# Side-chain preferences of a minibinder against phage tail assembly chaperone G

The target is phage tail assembly chaperone G from Bacillaceae.

Target sequence: MKIVFKNVEQVDGEIKVNEKVFTIPHANAKHYRQLLKFDETIDYSNMGVEEHDELVGFVCDVFQNQFTIDEFYEGIPAHETVGTLINVFAFVRTGKTPEQLMADQEEEKEKNA

Starting minibinder: RRERRREILRRLRAALARAARNGDHSFFYFFAQTLLDYYDEDDFDEEDFVRTAEIVREILRRQ

In silico complex, binder last:
């Protein structure tokens, strides 16, 4: 499972955009347990910043804290945040990467005639 | 073609309705609602949308 950040850094007044790739081989059972706990404790229908930070903090934990919450928010475009959370949480829940899930769908779509 | 997106949205809505009847109020249930309610056709890449909707639909079917 991988995640790609485009970090914006300011070095001596110059804006520098770095692309960083982080990977994990698998998620642990503790992450699965935490996902179930979120379903019991977070009101997803009325989330504020604190709840969003908890979800992003979970992403950090799944990736072994290779990045912080702030680094996530700086590296992931706003329109990709929901999709990124879905991809990570799906990997924790199912053990399947987005590529694995999409491979089956793409094959069926290509073969519909 | 916009009809492809309508089909995906219809499938996702059906999965959401089934999840609601079963009492599944997981992360995927509510973030699928976000996907349906707030995506912007002009700002959303179709392949990213299809991927995300497919993932959510598959997980909702398990529950």

All structures and binding effects described here are computational predictions, not experimental measurements.

## 1. R4V+E54R

The binder with R4V+E54R is a weaker predicted hit than the starting design, which remains the current lead. Originally, binder R4 lies near the like-charged target K109, and E54 rests against target M102. The mutant cannot be placed reliably on the target, so its contacts offer no explanation.

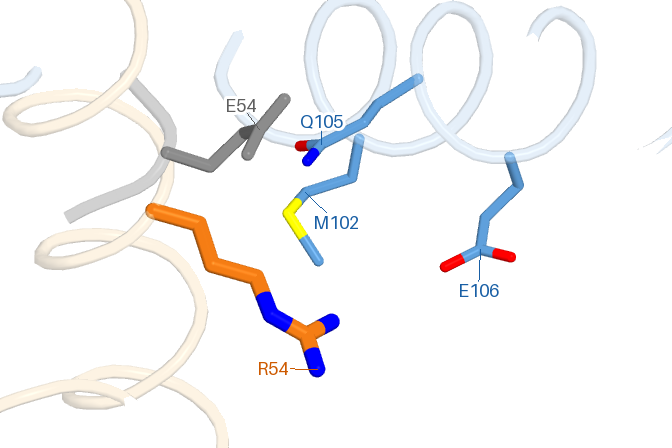
Close-up of E54R, with the old side chain in gray, the new one in orange and target M102, Q105 and E106 in blue. Dashes in these pictures mark polar contacts in a single prediction; some don't hold up in repeat predictions, and the text doesn't count them.

## 2. S26G+F30H+I59V

Computationally, the binder carrying S26G+F30H+I59V binds more favorably than the current lead and replaces it. In helix 2, H30 preserves the ring contact with target Y44 and adds a hydrogen bond to its backbone, which a phenylalanine side chain cannot supply. V59 still meets target A90 and T94, while loop position 26 stays peripheral. The hydrogen bond may help, but no change is isolated.

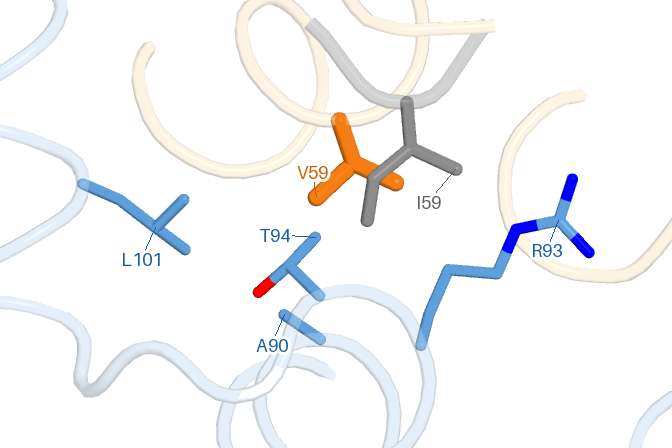
I59V beside target A90, R93, T94 and L101.

## 3. A32G+D48R+I55V

Predicted engagement of the target intensifies with A32G+D48R+I55V, and all three changes are kept. In helix 3, D48 has no stable partner, whereas R48 forms a salt bridge with target E80, a plausible benefit despite the nearby target K6. The smaller V55 retains target P98 and also meets L101. Position 32 stays out of contact, although neighboring F31 packs more extensively.

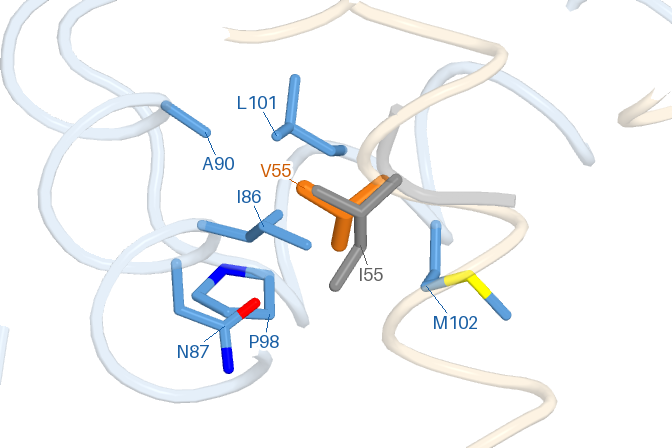
I55V among target I86, A90, P98 and L101.

## 4. F31I+E54Q+R62T

For binding to the target, F31I+E54Q+R62T is predicted to be detrimental, and the current lead stands. The F31 ring in helix 2 spans target Y44, M47, L55, L85 and I86, of which isoleucine reaches only I86. T62 gives up a salt bridge to target D104, while Q54 adds contact with target M102. Lost hydrophobic packing and lost charge pairing could both contribute.

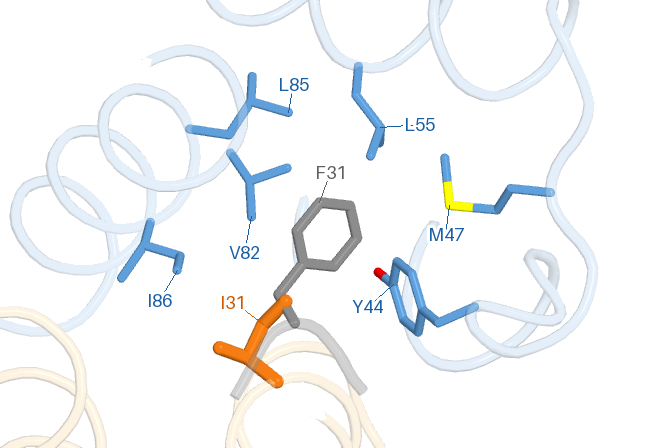
F31I facing target Y44, M47, L55, L85 and I86.

## 5. F31I

The binder with F31I alone is a weaker predicted hit than the current lead and is dropped. Again I31 reaches only target I86, and binder F28, T34 and R48 also lose packing. This change thus suffices for a decline, probably because a short, branched side chain cannot cover the hydrophobic patch as the ring does.

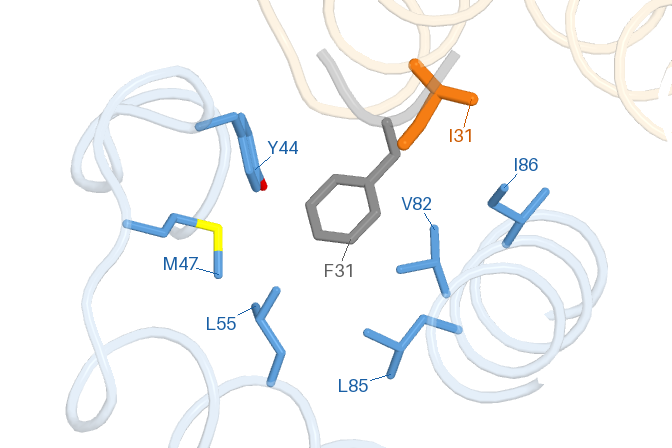
F31I with target Y44, M47, L55, V82, L85 and I86.

## 6. F27Y+F28K+L35A+R51K

Computationally, the binder carrying F27Y+F28K+L35A+R51K binds far less favorably than the current lead, which is retained. No dependable complex emerges. In the lead, F27, F28 and L35 cover a largely nonpolar surface around target I86 and F89, and R51 pairs with target E99. Adding a hydroxyl and a charge to that surface while shortening L35 plausibly disrupts its packing.

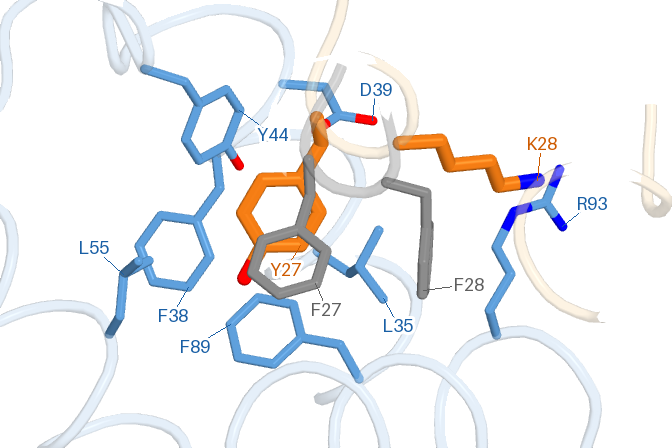
F27Y+F28K, overlaid on the earlier design's pose, near target D39, Y44, F89 and R93.

## 7. F27D+E58A

Modelled engagement wanes sharply with F27D+E58A, and neither change is kept. In the current lead, F27 nestles among target Y44, L85, I86 and F89, and E58 lies against target L101 and Q105. The mutant's placement is uncertain, but aspartate would bring a negative charge into a hydrophobic site beside the acidic target D39.

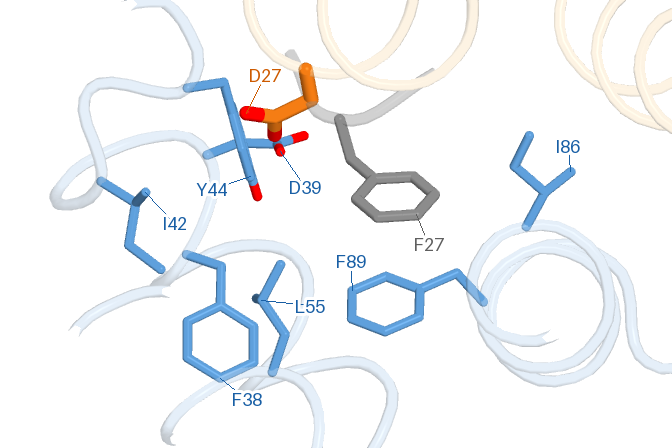
F27D, overlaid on the earlier design's pose, near target D39, Y44, I86 and F89.

## 8. H25N+T52N

For predicted binding, H25N+T52N is beneficial, and this mutant becomes the current lead. Loop position 25 only grazes target Y44 with either side chain. In helix 3, position 52 shifts from target I86 to G83, while binder V55 gains contact with I86. The helix may therefore sit better, although the two changes are not separated.

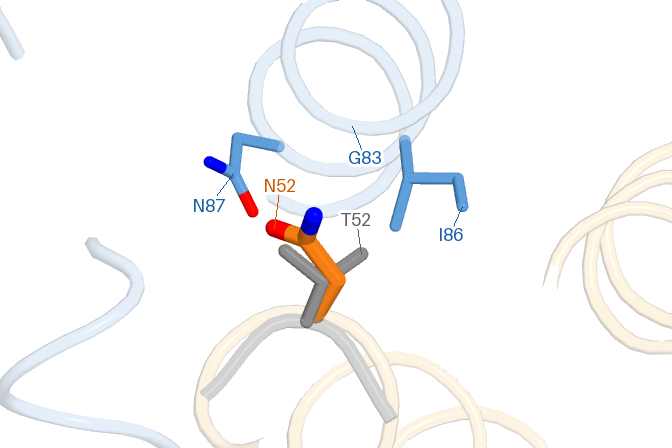
T52N beside target G83, I86 and N87.

## 9. N52K+R62Y

The binder with N52K+R62Y is a much weaker predicted hit than the current lead and is discarded. K52 still meets target G83, while Y62 trades the salt bridge with target D104 for a hydrogen bond to K96 and contact with T94. Binder H30, F31 and R51 all lose some packing, suggesting a disturbance beyond the altered sites.

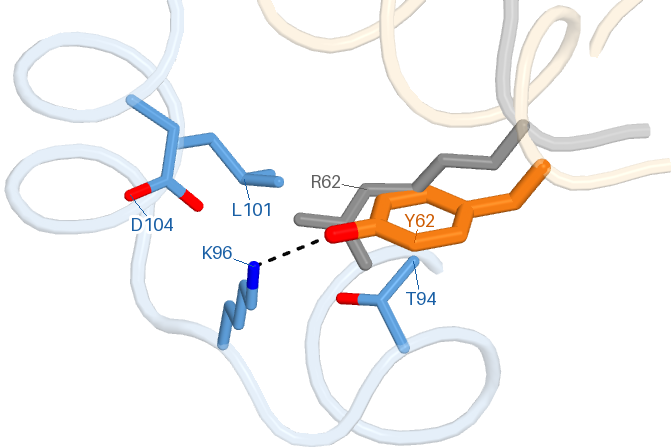
R62Y among target T94, K96, L101 and D104.

## 10. R1S

Computationally, the binder carrying R1S binds more favorably than the current lead and succeeds it. Neither arginine nor serine at the binder's N-terminus makes lasting contact with the target, so the contacts leave this gain unexplained.

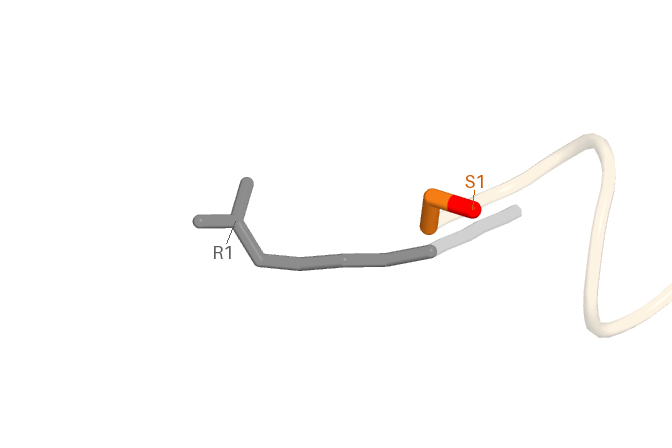
R1S, with no target residue close enough to draw.

## 11. Y38E+Q63M

Predicted engagement is essentially unchanged with Y38E+Q63M, so the current lead stays. E38 largely gives up the tyrosine's packing against target V82, and the terminal M63 merely brushes target R93. Binder R51 gains a salt bridge to target E80, which may offset packing lost along helix 3.

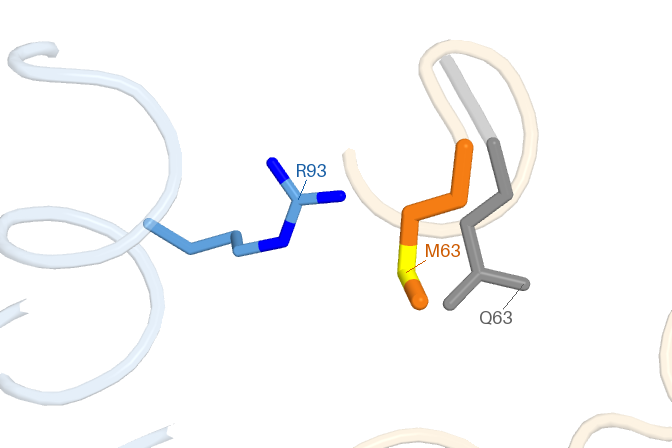
Q63M beside target R93.

## 12. T34W+R48T+E58R

For binding, T34W+R48T+E58R is computed to be detrimental and is not adopted. W34, for all its bulk, meets only target V82, as threonine does. T48 loses the arginine's hydrogen bond to the target H79 backbone and its contact with E80. That loss may outweigh the new hydrogen bond from R58 to the target L101 backbone, though any of the changes could be responsible.

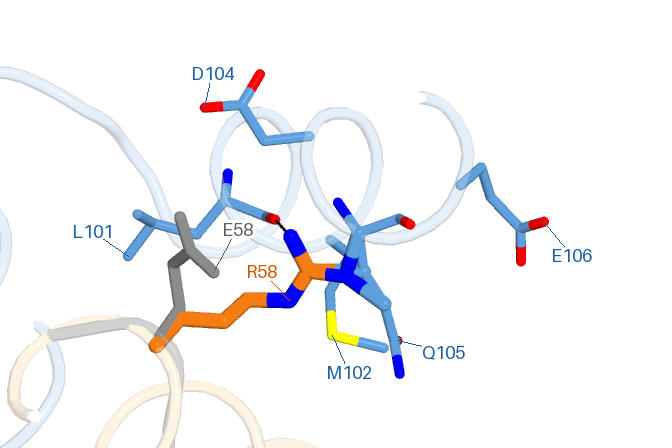
E58R among target L101, M102, D104 and Q105.

## 13. R11E+F27L+H30N

The binder with R11E+F27L+H30N is a far weaker predicted hit, leaving the current lead in place. It finds no well-defined position on the target. R11E should relieve repulsion from target K109, but the other changes remove both rings that lie against target Y44. Leucine, though hydrophobic, may be too small to replace F27.

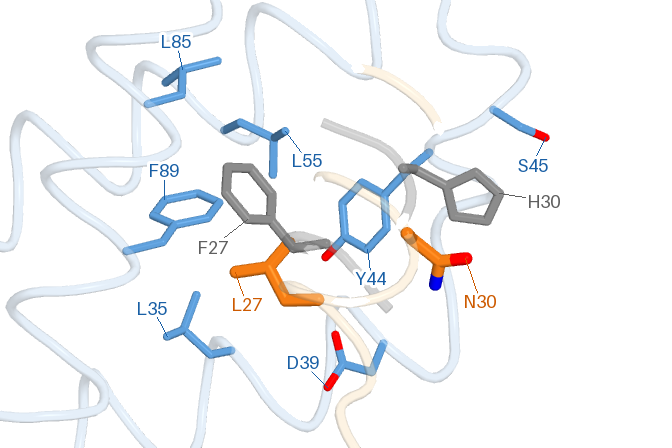
F27L+H30N, overlaid on the earlier design's pose, near target D39, Y44, S45 and F89.

## 14. L36I+Y38E+E54Q+E58A

Computationally, the binder carrying L36I+Y38E+E54Q+E58A binds more favorably and becomes the current lead. A58 keeps contact with target L101 while removing a negative charge near D104, and Q54 settles against target M102. I36 stays off the interface, E38 loosens contact with target V82, and binder R51 pairs with target E80. Since Y38E also occurs in the neutral mutant 11, reduced repulsion along helix 3 is a reasonable but unproven explanation.

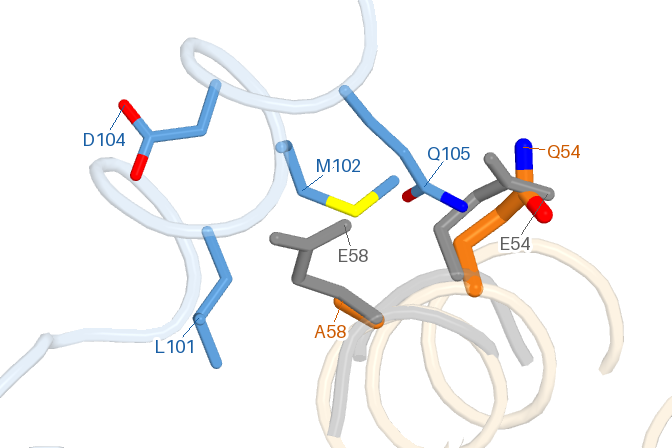
E54Q+E58A beside target L101, M102, D104 and Q105.

## 15. R62S

Modelled engagement persists at about the same level with R62S, which is not carried forward. Serine gives up most of the packing against target T94 and K96, but also removes a positive charge beside that lysine. The effects may cancel, or this position may matter little.

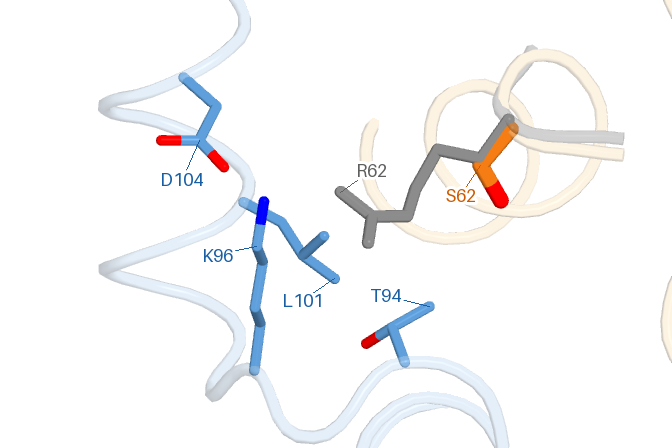
R62S near target T94, K96, L101 and D104.

## 16. F28L+L35M+Q54Y+R62P

For predicted binding, F28L+L35M+Q54Y+R62P is strongly detrimental, and the current lead holds. L28 exchanges target R93 for I86, M35 scarcely reaches I86, and binder F31 loses target Y44, M47 and L55. Y54 gains a backbone hydrogen bond to target Q105, while P62 loses contact and may distort the end of helix 3. Disturbed aromatic packing is a likely contributor.

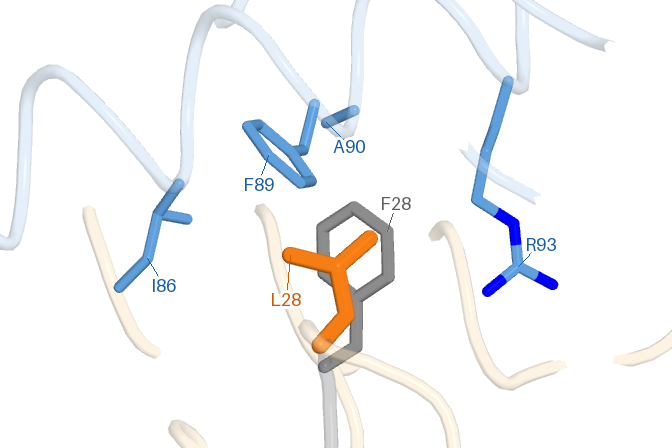
F28L among target I86, F89, A90 and R93.

## 17. E47D

The binder with E47D is predicted to be a hit comparable to the current lead, which is kept. This helix 3 position has no persistent target contact before or after, so shortening it while preserving its charge presumably alters little.

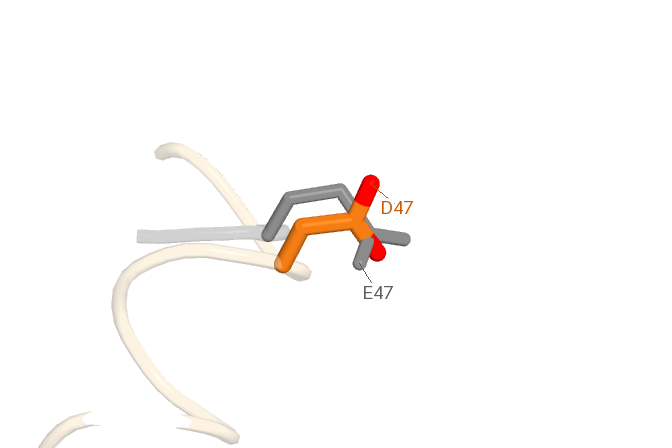
E47D, with no target residue near enough to show.

## 18. L35W+N52T+Q54I

Computationally, the binder carrying L35W+N52T+Q54I binds much less favorably than the current lead and is set aside. Position 35 moves from target I86 to V82, while T52 takes up contact with I86 and binder V55 loses it, reversing the shift in mutant 8. I54 adds target Q105, but the salt bridge from R51 to target E80 disappears. Bulky tryptophan and the restored threonine may together unsettle the packing around I86.

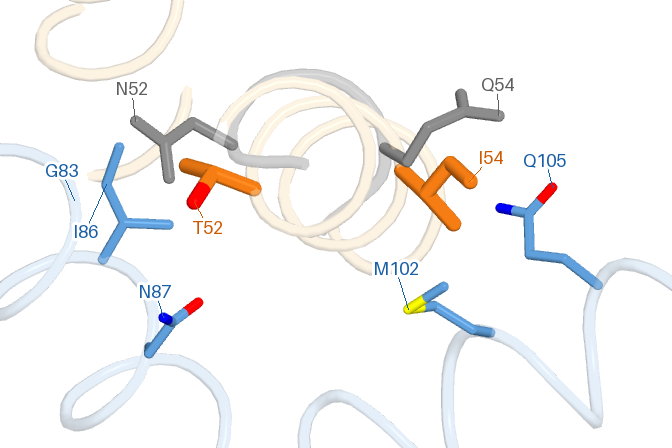
N52T+Q54I near target G83, I86, M102 and Q105.

## 19. F27L+A58M+V59N

Predicted engagement falls steeply with F27L+A58M+V59N, and the current lead is unchanged. No reliable bound arrangement is found. The changes remove the F27 ring, enlarge the residue facing target L101 and put a polar amide where valine meets target A90 and T94. Each could weaken nonpolar packing.

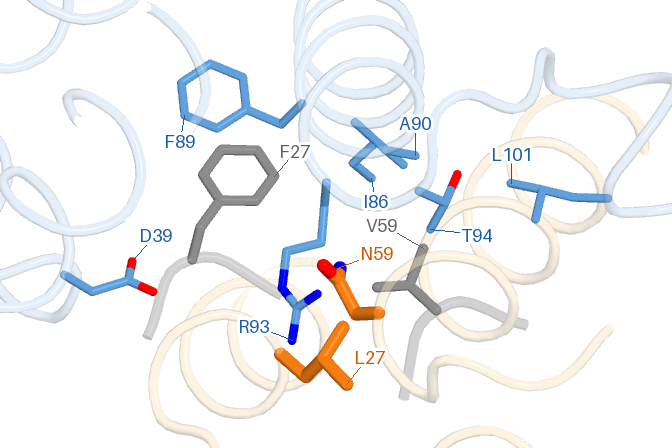
F27L+V59N, overlaid on the earlier design's pose, near target I86, F89, A90 and T94.

## The resulting design and what the target favors

The best design is mutant 14, with a confidently modelled interface and far better predicted binding than the start. It carries R1S+H25N+S26G+F30H+A32G+L36I+Y38E+D48R+T52N+E54Q+I55V+E58A+I59V.

Final sequence: SRERRREILRRLRAALARAARNGDNGFFYHFGQTLIDEYDEDDFDEERFVRNAQVVRAVLRRQ

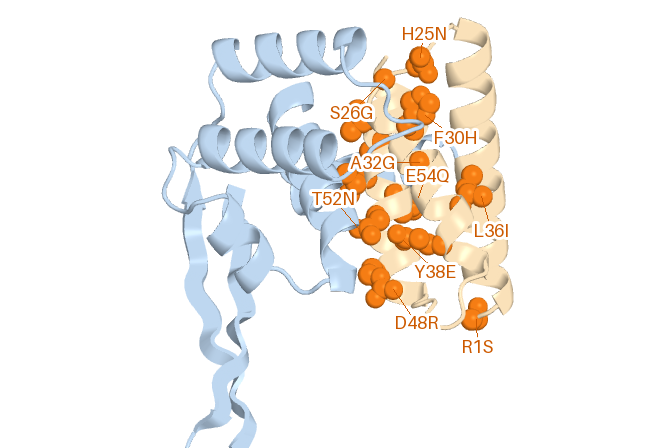
The final complex, with the target in pale blue, the binder in pale orange and side chains that differ from the start as orange spheres.

The predictions favor an aromatic core on binder helix 2, where F27, F28 and F31 cover target Y44, M47, L55, L85, I86 and F89, flanked by H30 and L35. The evidence is most direct for F31, whose replacement alone weakens predicted binding. Every mutant altering F27, F28 or L35 fares far worse, though always with other changes present.

On helix 3, the favored designs place compact nonpolar residues (V55, V56, A58 and V59) against target I86, A90, T94, P98 and L101. They carry neutral amides at 52 and 54, and arginines at 48, 51 and 61 facing target H79, E80 and E108. These preferences rest on grouped changes and modelled contacts, whereas single changes show that position 47 tolerates aspartate and 62 serine. The predictions argue against shrinking the core phenylalanines or making them polar and, more tentatively, against replacing L35 or N52 or placing acidic side chains near target E80 and D104.